# Substitutions in a nanobody designed against TnpV

The target was the TnpV protein from Negativicutes.

Target sequence: MNSKTNIDVETKYFGGMASIRRQYLKEVKPELWKELVESGEAAAYLERFEEEYSEKFSRMENRMLEKEGILGHPAPGMDWYTWMTRCTQIHEQVREILSAEIQS

Starting nanobody, numbered sequentially: EVQLVESGGGLVQPGGSLRLSCAASGFTIRFEAMSWVRQAPGKGLEWVSYIGLSEKNINYADSVKGRFTISRDNSKNTLYLQMNSLRAEDTASYYCARLVGGDLDGAVWGQGTLVTVSS

The predicted pose of the binder on its target:
């Protein structure tokens, strides 16, 4: 049951994209963050942000993997370790791109 | 502090099933590439399964395809490995891993859970 005084925007277990955005707003755009908190919209904003960027991350990652022909399977002649390593590298590239976007 | 804790291992007969859990703390698994790895007694590490952010980017080692299923529950911050049709050769300690940079040197992984498949 949620507290009647706030949705727990600071203690809800967030990781990933919403927590990056929250930290950015608090440090760089504190008046916007204050307005979100005071209007009671901060929790909904962060939840929508988390969902939006989860979908964006997945779509971008899949697109990049498809471009290399390795989405869900190795390329012909590619062993399992090479495939996993490449997938992880692409995953980190997407994280870097989206993290930069979020902090702007 | 980043931590992964595996559970659900035990003794099971051939043909049986187990579900392993990997509870994460200090980070959210929602945005992470995750893997299961196993080590049979006296053997090296063997990659078992990989999951990216979407269900389209899941794969398995040939030795477990069709029998094992990797999944995650973001609301519980937990990774799972459903293991069906277990065989003696599946006997191992099972570890979950958060992958950083594509190999074990950069990965965060737990202490493991032992699965023993024996008559």
């Amino acid at each position: 049951m949620n507290s009647k005084t706030n949705i727990d925007v600071e203690t809800k277990y967030f990781g990933g994209m919403a927590s990056i955005r929250r930290q950015y707003l608090k440090e760089v755009k504190p008046e916007l963050w204050k307005e979100l908190v005071e209007s009671g919209e901060a929790a909904a904003y962060l939840e929508r942000f988390e969902e939006e960027y989860s979908e964006k991350f997945s779509r971008m990652e899949n697109r990049m993997l498809e471009k290399e022909g390795i989405l869900g399977h190795p390329a012909p002649g590619m062993d399992w370790y090479t495939w996993m390593t490449r997938c992880t590298q692409i995953h980190e590239q997407v994280r870097e791109i989206l993290s930069a976007e979020i902090q702007s | 502090e980043v931590q992964l804790v595996e559970s659900g291992g035990g003794l099971v007969q051939p043909g049986g099933s187990l579900r392993l859990s990997c509870a994460a703390s200090g980070f959210t698994i929602r945005f992470e590439a995750m893997s299961w790895v196993r080590q049979a007694p006296g053997k090296g590490l063997e990659w078992v399964s990989y999951i990216g952010l979407s269900e389209k980017n899941i794969n398995y080692a040939d030795s477990v395809k069709g029998r094992f299923t990797i999944s995650r529950d973001n609301s519980k911050n937990t990774l799972y490995l459903q293991m069906n049709s277990l065989r003696a050769e599946d006997t191992a300690s099972y570890y979950c891993a958060r992958l950083v940079g594509g190999d074990l040197d950069g990965a965060v992984w737990g202490q493991g859970t032992l699965v023993t498949v024996s008559s």

All structures and outcomes below were computed, not measured.

## 1. L53F/I58P

With L53F/I58P in place, the binder was predicted to fall far short of the incumbent, the starting design. In CDR2, L53 had rested against target F57, S58 and H91, whereas I58 only grazed target G72. The mutant could not be placed reliably on the target. Added bulk or a proline-distorted backbone may have been responsible.

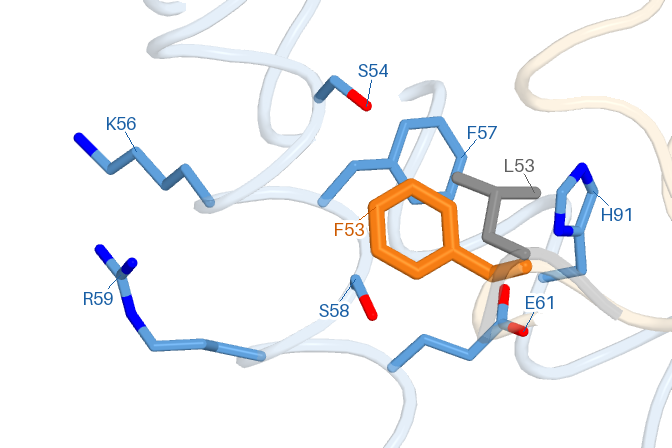
L53F overlaid on the earlier pose near target F57, S58 and H91, with the old side chain gray, the new one orange and target residues blue. These views use one predicted model apiece and draw its polar contacts as dashes; the description keeps to bonds found in a majority of the models.

## 2. Y50R/N57L

Predicted binding after Y50R/N57L was worse than the incumbent's. In CDR2, Y50 had covered target W80, W83, M84 and C87, but arginine reached only M84. Leucine at binder position 57 met target E61 and L65, losing the L71 contact and the hydrogen bond to the G72 backbone. Placing a charge on a nonpolar patch and removing a bonding amide could both have been costly.

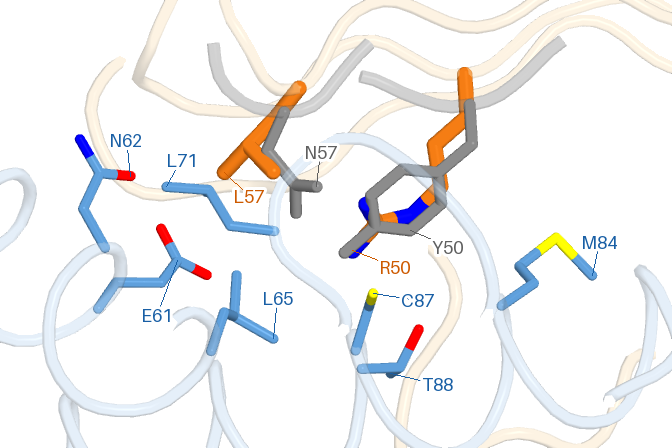
Y50R/N57L with target L65, L71, M84 and C87.

## 3. T28S/L53A

Modelled binding with T28S/L53A held roughly steady, and neither substitution was kept. In CDR1, serine only brushed target G15, where threonine had packed. A53 gave up target S58 and H91 but retained F57 and a backbone hydrogen bond to E61. Binder S54 picked up contacts with target S58 and E61, perhaps compensating.

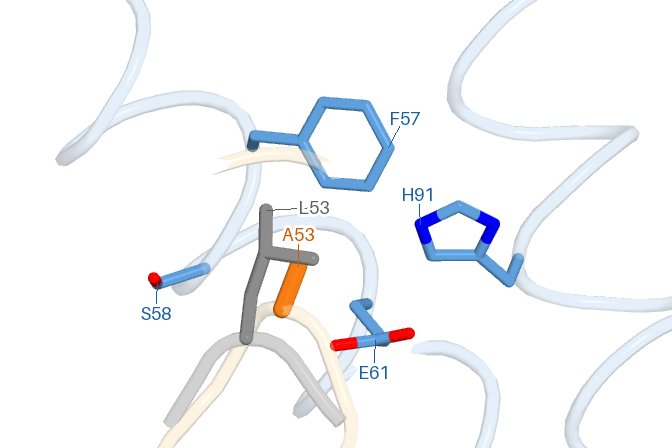
L53A with target F57, S58, E61 and H91.

## 4. K56R/L104M

The sequence containing K56R/L104M was predicted to bind more tightly and became the incumbent. In CDR2, R56 preserved lysine's contact with target L71 and added a salt bridge to E66. In CDR3, M104 settled against target Y81 and M84, where leucine had made no lasting contact. Binder N59 also gained a hydrogen bond to the target G72 backbone. Flexible methionine plausibly suited the nonpolar surface, although neither substitution was tested alone.

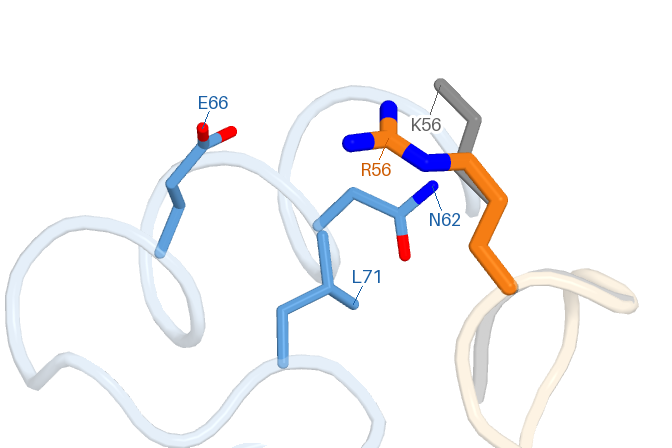
K56R with target N62, E66 and L71.

## 5. A33N/R56G

With A33N/R56G, the binder was predicted to underperform the incumbent by a wide margin. CDR1 residue 33 still lay against target H91, but G56 lost the salt bridge to target E66 and hardly reached L71. The backbone hydrogen bond from binder L53 to target E61 also disappeared. Asparagine may have crowded H91, or glycine may have loosened CDR2.

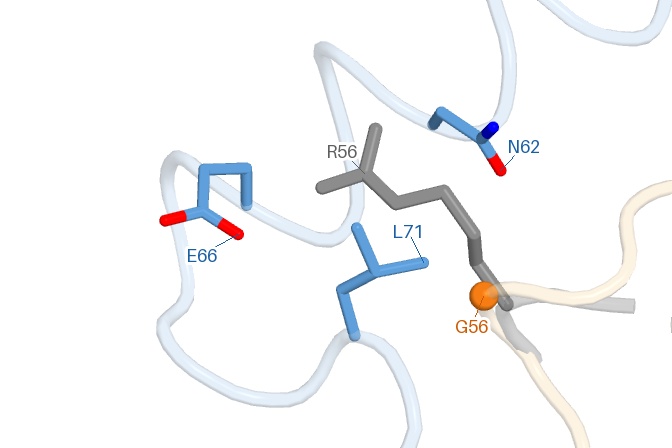
R56G with target N62, E66 and L71.

## 6. N57L/N59D

Computed binding after N57L/N59D was far worse than the incumbent's, and no dependable pose emerged. Both CDR2 asparagines had hydrogen-bonded to the target G72 backbone, with N57 also lying against L65 and L71, and N59 against W80 and W83. Neither leucine nor charged aspartate can donate a side-chain hydrogen bond, which may explain the loss.

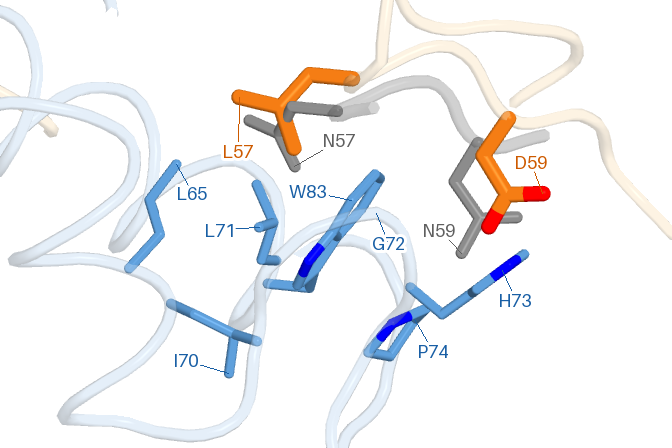
N57L/N59D with target L65, L71, G72 and W83.

## 7. F27D/R56K

Predicted binding with F27D/R56K held, and the incumbent stayed. In CDR1, D27 formed a hydrogen bond to the backbone of target G15, which phenylalanine had only skimmed. K56 kept target L71 but lost the salt bridge to E66. Either the changes offset each other or the bridge contributed little.

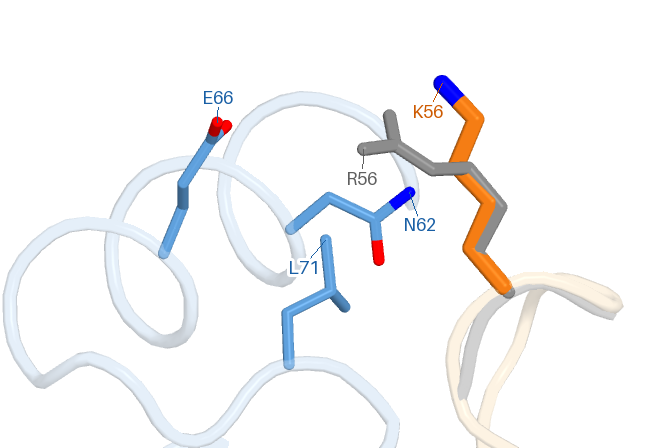
R56K with target N62, E66 and L71.

## 8. L53F/V100E

The sequence containing L53F/V100E was predicted to bind much more loosely. F53 kept leucine's packing partners and added target S54, but lost the backbone hydrogen bond to E61. Binder R30 came away from target E50 and S54, suggesting that the ring displaced CDR1. In CDR3, residue 100 remained marginal to the interface, although glutamate brought a like charge near target E92.

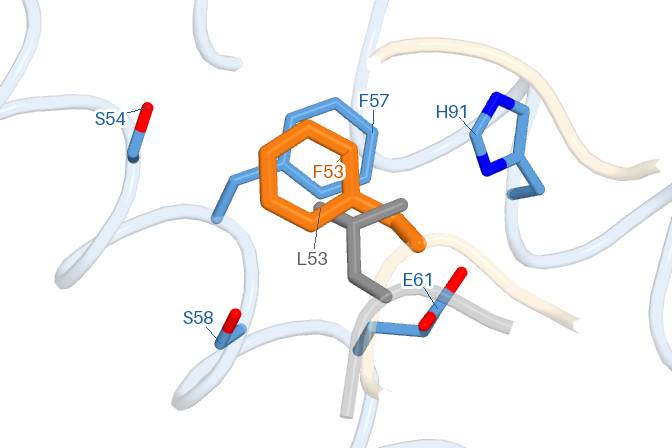
L53F with target S54, F57, S58, E61 and H91.

## 9. L53F/R56L

With L53F/R56L in place, the modelled binder underperformed the incumbent. F53 traded target H91 for S54, and L56 retained target L71 without the E66 salt bridge. Binder R30 again lost both its packing partners. All three mutants carrying F53 had fared poorly, consistent with limited room there, though each carried a second substitution.

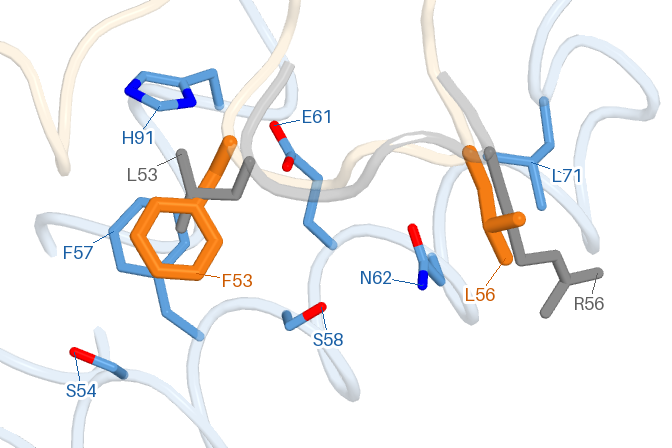
L53F/R56L with target F57, S58, L71 and H91.

## 10. R30I/F31H

Predicted binding after R30I/F31H was far worse than the incumbent's. In CDR1, I30 left target E50 and scarcely met S54. F31 had spanned target G16, M17, E50, Y53, S54 and F57. Histidine kept G16, M17 and F57 and hydrogen-bonded to E50, but the backbone bonds to target H91 and R95 were gone. The new bond apparently did not make up for these losses.

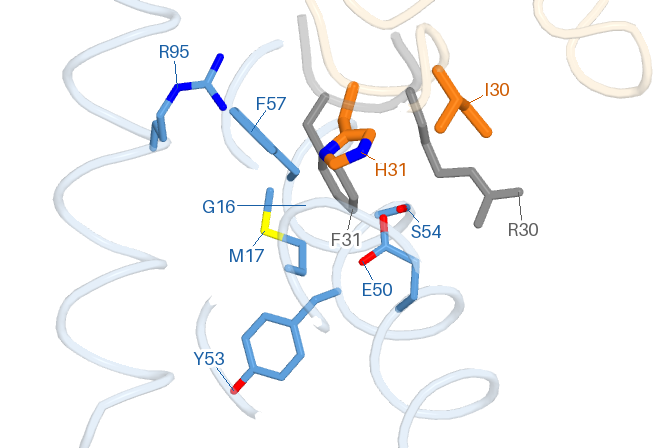
R30I/F31H with target M17, E50, S54 and F57.

## 11. F31L/Y50E

Computed binding with F31L/Y50E worsened sharply, and the pose was too uncertain to read contacts from. The mutant removed two aromatic rings, one beside target M17 and F57, the other on target W83, M84, C87 and T88. Like arginine before it, glutamate at binder position 50 probably suited that largely nonpolar patch badly.

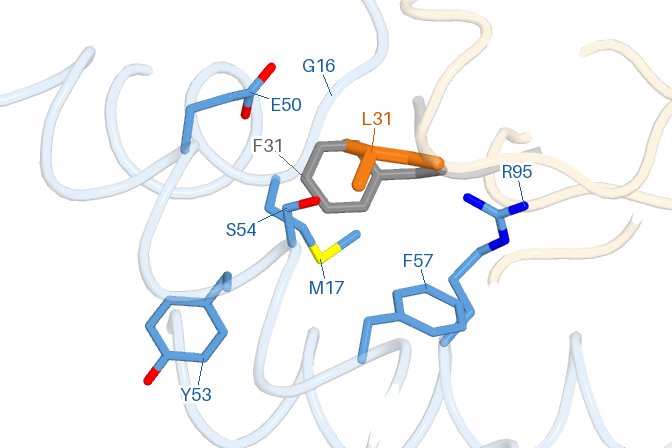
F31L overlaid on the earlier pose near target M17, Y53 and F57.

## 12. F31S/L53A

The sequence containing F31S/L53A was predicted to bind more tightly and became the incumbent. S31 shed most of phenylalanine's packing, but kept target F57 and the backbone bond to H91, and hydrogen-bonded to the target S54 backbone. A53 lost target H91 but nestled against F57, S58 and E61, with backbone bonds to the last two. Further backbone bonds joined binder T28 to target Y13 and binder G101 to target E92.

Two small side chains may have let the loops sit closer to the target helices. L53A had brought no gain alongside T28S, so the pairing may have mattered.

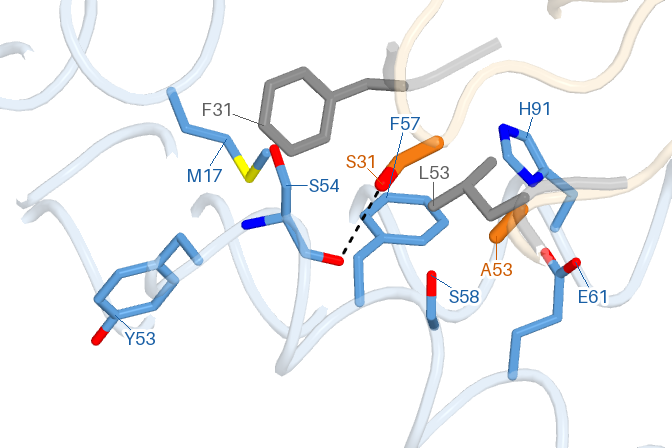
F31S/L53A with target S54, F57, S58, E61 and H91.

## 13. L99I/G102A

With L99I/G102A in place, the binder was predicted to match the incumbent, which was retained. In CDR3, glancing contacts became firmer, with I99 on target T88 and A102 on target E92. Binder G101 lost its backbone bond to E92, possibly cancelling the added packing.

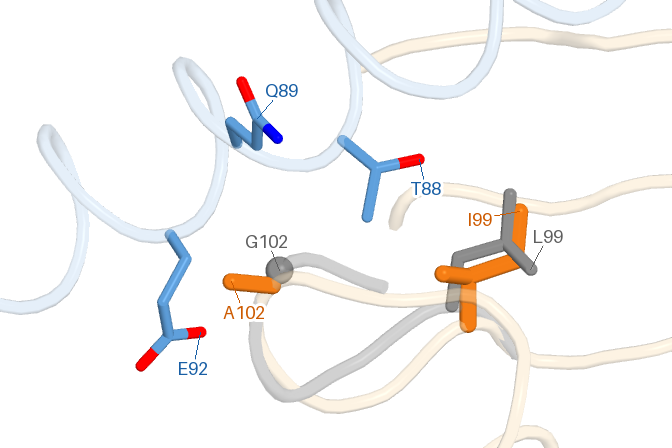
L99I/G102A with target T88, Q89 and E92.

## 14. Y50H/N57T

Predicted binding after Y50H/N57T was far worse than the incumbent's, with no trustworthy pose. Histidine offered a smaller, more polar ring than tyrosine for target W83, M84 and C87. Threonine, shorter than asparagine, may have failed to reach the target G72 backbone.

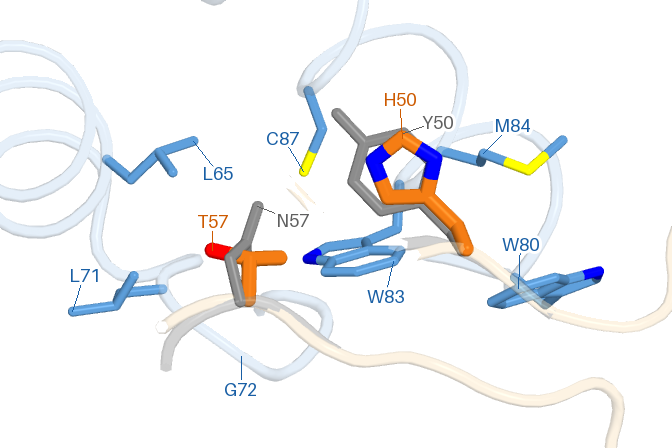
Y50H/N57T overlaid on the earlier pose near target G72, W83, M84 and C87.

## 15. S54Y/I58V

Modelled binding with S54Y/I58V worsened greatly, and the binder's position could not be determined. Binder S54 had hydrogen-bonded to target N62, while I58 lay at the fringe, near target G72 and W83. Bulky tyrosine seemed a likelier cause than the conservative valine, though the two were not separated.

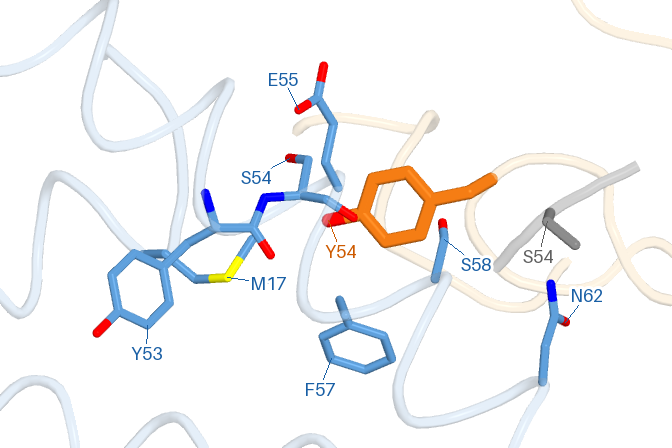
S54Y overlaid on the earlier pose near target F57, S58 and N62.

## 16. G26I/R56S

The sequence containing G26I/R56S was predicted to bind about as tightly as the incumbent and was not kept. CDR1 residue 26 only grazed target Y13 before and after. S56 lost the salt bridge to target E66 and most contact with L71, and binder S31 lost its backbone bond to target H91. The contacts did not explain this tolerance, but the result suggested again that the bridge was dispensable.

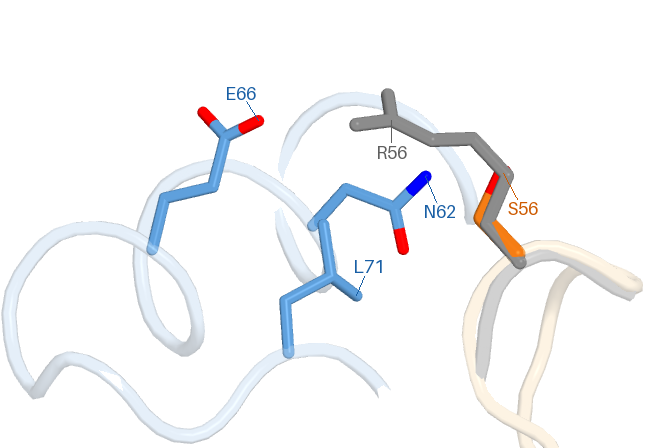
R56S with target N62, E66 and L71.

## Best design

The best design was mutant 12, carrying F31S/L53A/K56R/L104M. It had a confidently modelled interface and was predicted to bind far better than the start.

Final sequence: EVQLVESGGGLVQPGGSLRLSCAASGFTIRSEAMSWVRQAPGKGLEWVSYIGASERNINYADSVKGRFTISRDNSKNTLYLQMNSLRAEDTASYYCARLVGGDMDGAVWGQGTLVTVSS

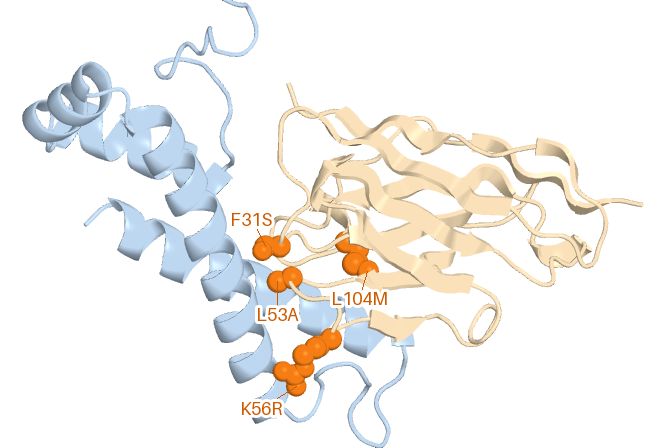
The final complex, with the target pale blue, the binder pale orange and side chains that differ from the start as orange spheres.

## What the predictions favored

Around target W80, Y81, W83, M84 and C87, the predictions favored aromatic and nonpolar binder side chains: W47, Y50 and M104. Along the target helix bearing S54, F57, S58 and E61, they favored the small pair S31 and A53, with binder S54 hydrogen-bonded to target N62. At the target G72 backbone, they favored the amides of binder N57 and N59. Binder E32 paired with target R95 in the final model but was never varied. Position 56 was more permissive, accepting arginine, lysine or serine.

The predictions disfavored mutants with charge or histidine at binder position 50, aromatic bulk at 53 or 54, histidine or leucine at 31, or either CDR2 asparagine (57 or 59) replaced. Because every mutant carried two substitutions, these single-position preferences remained inferences.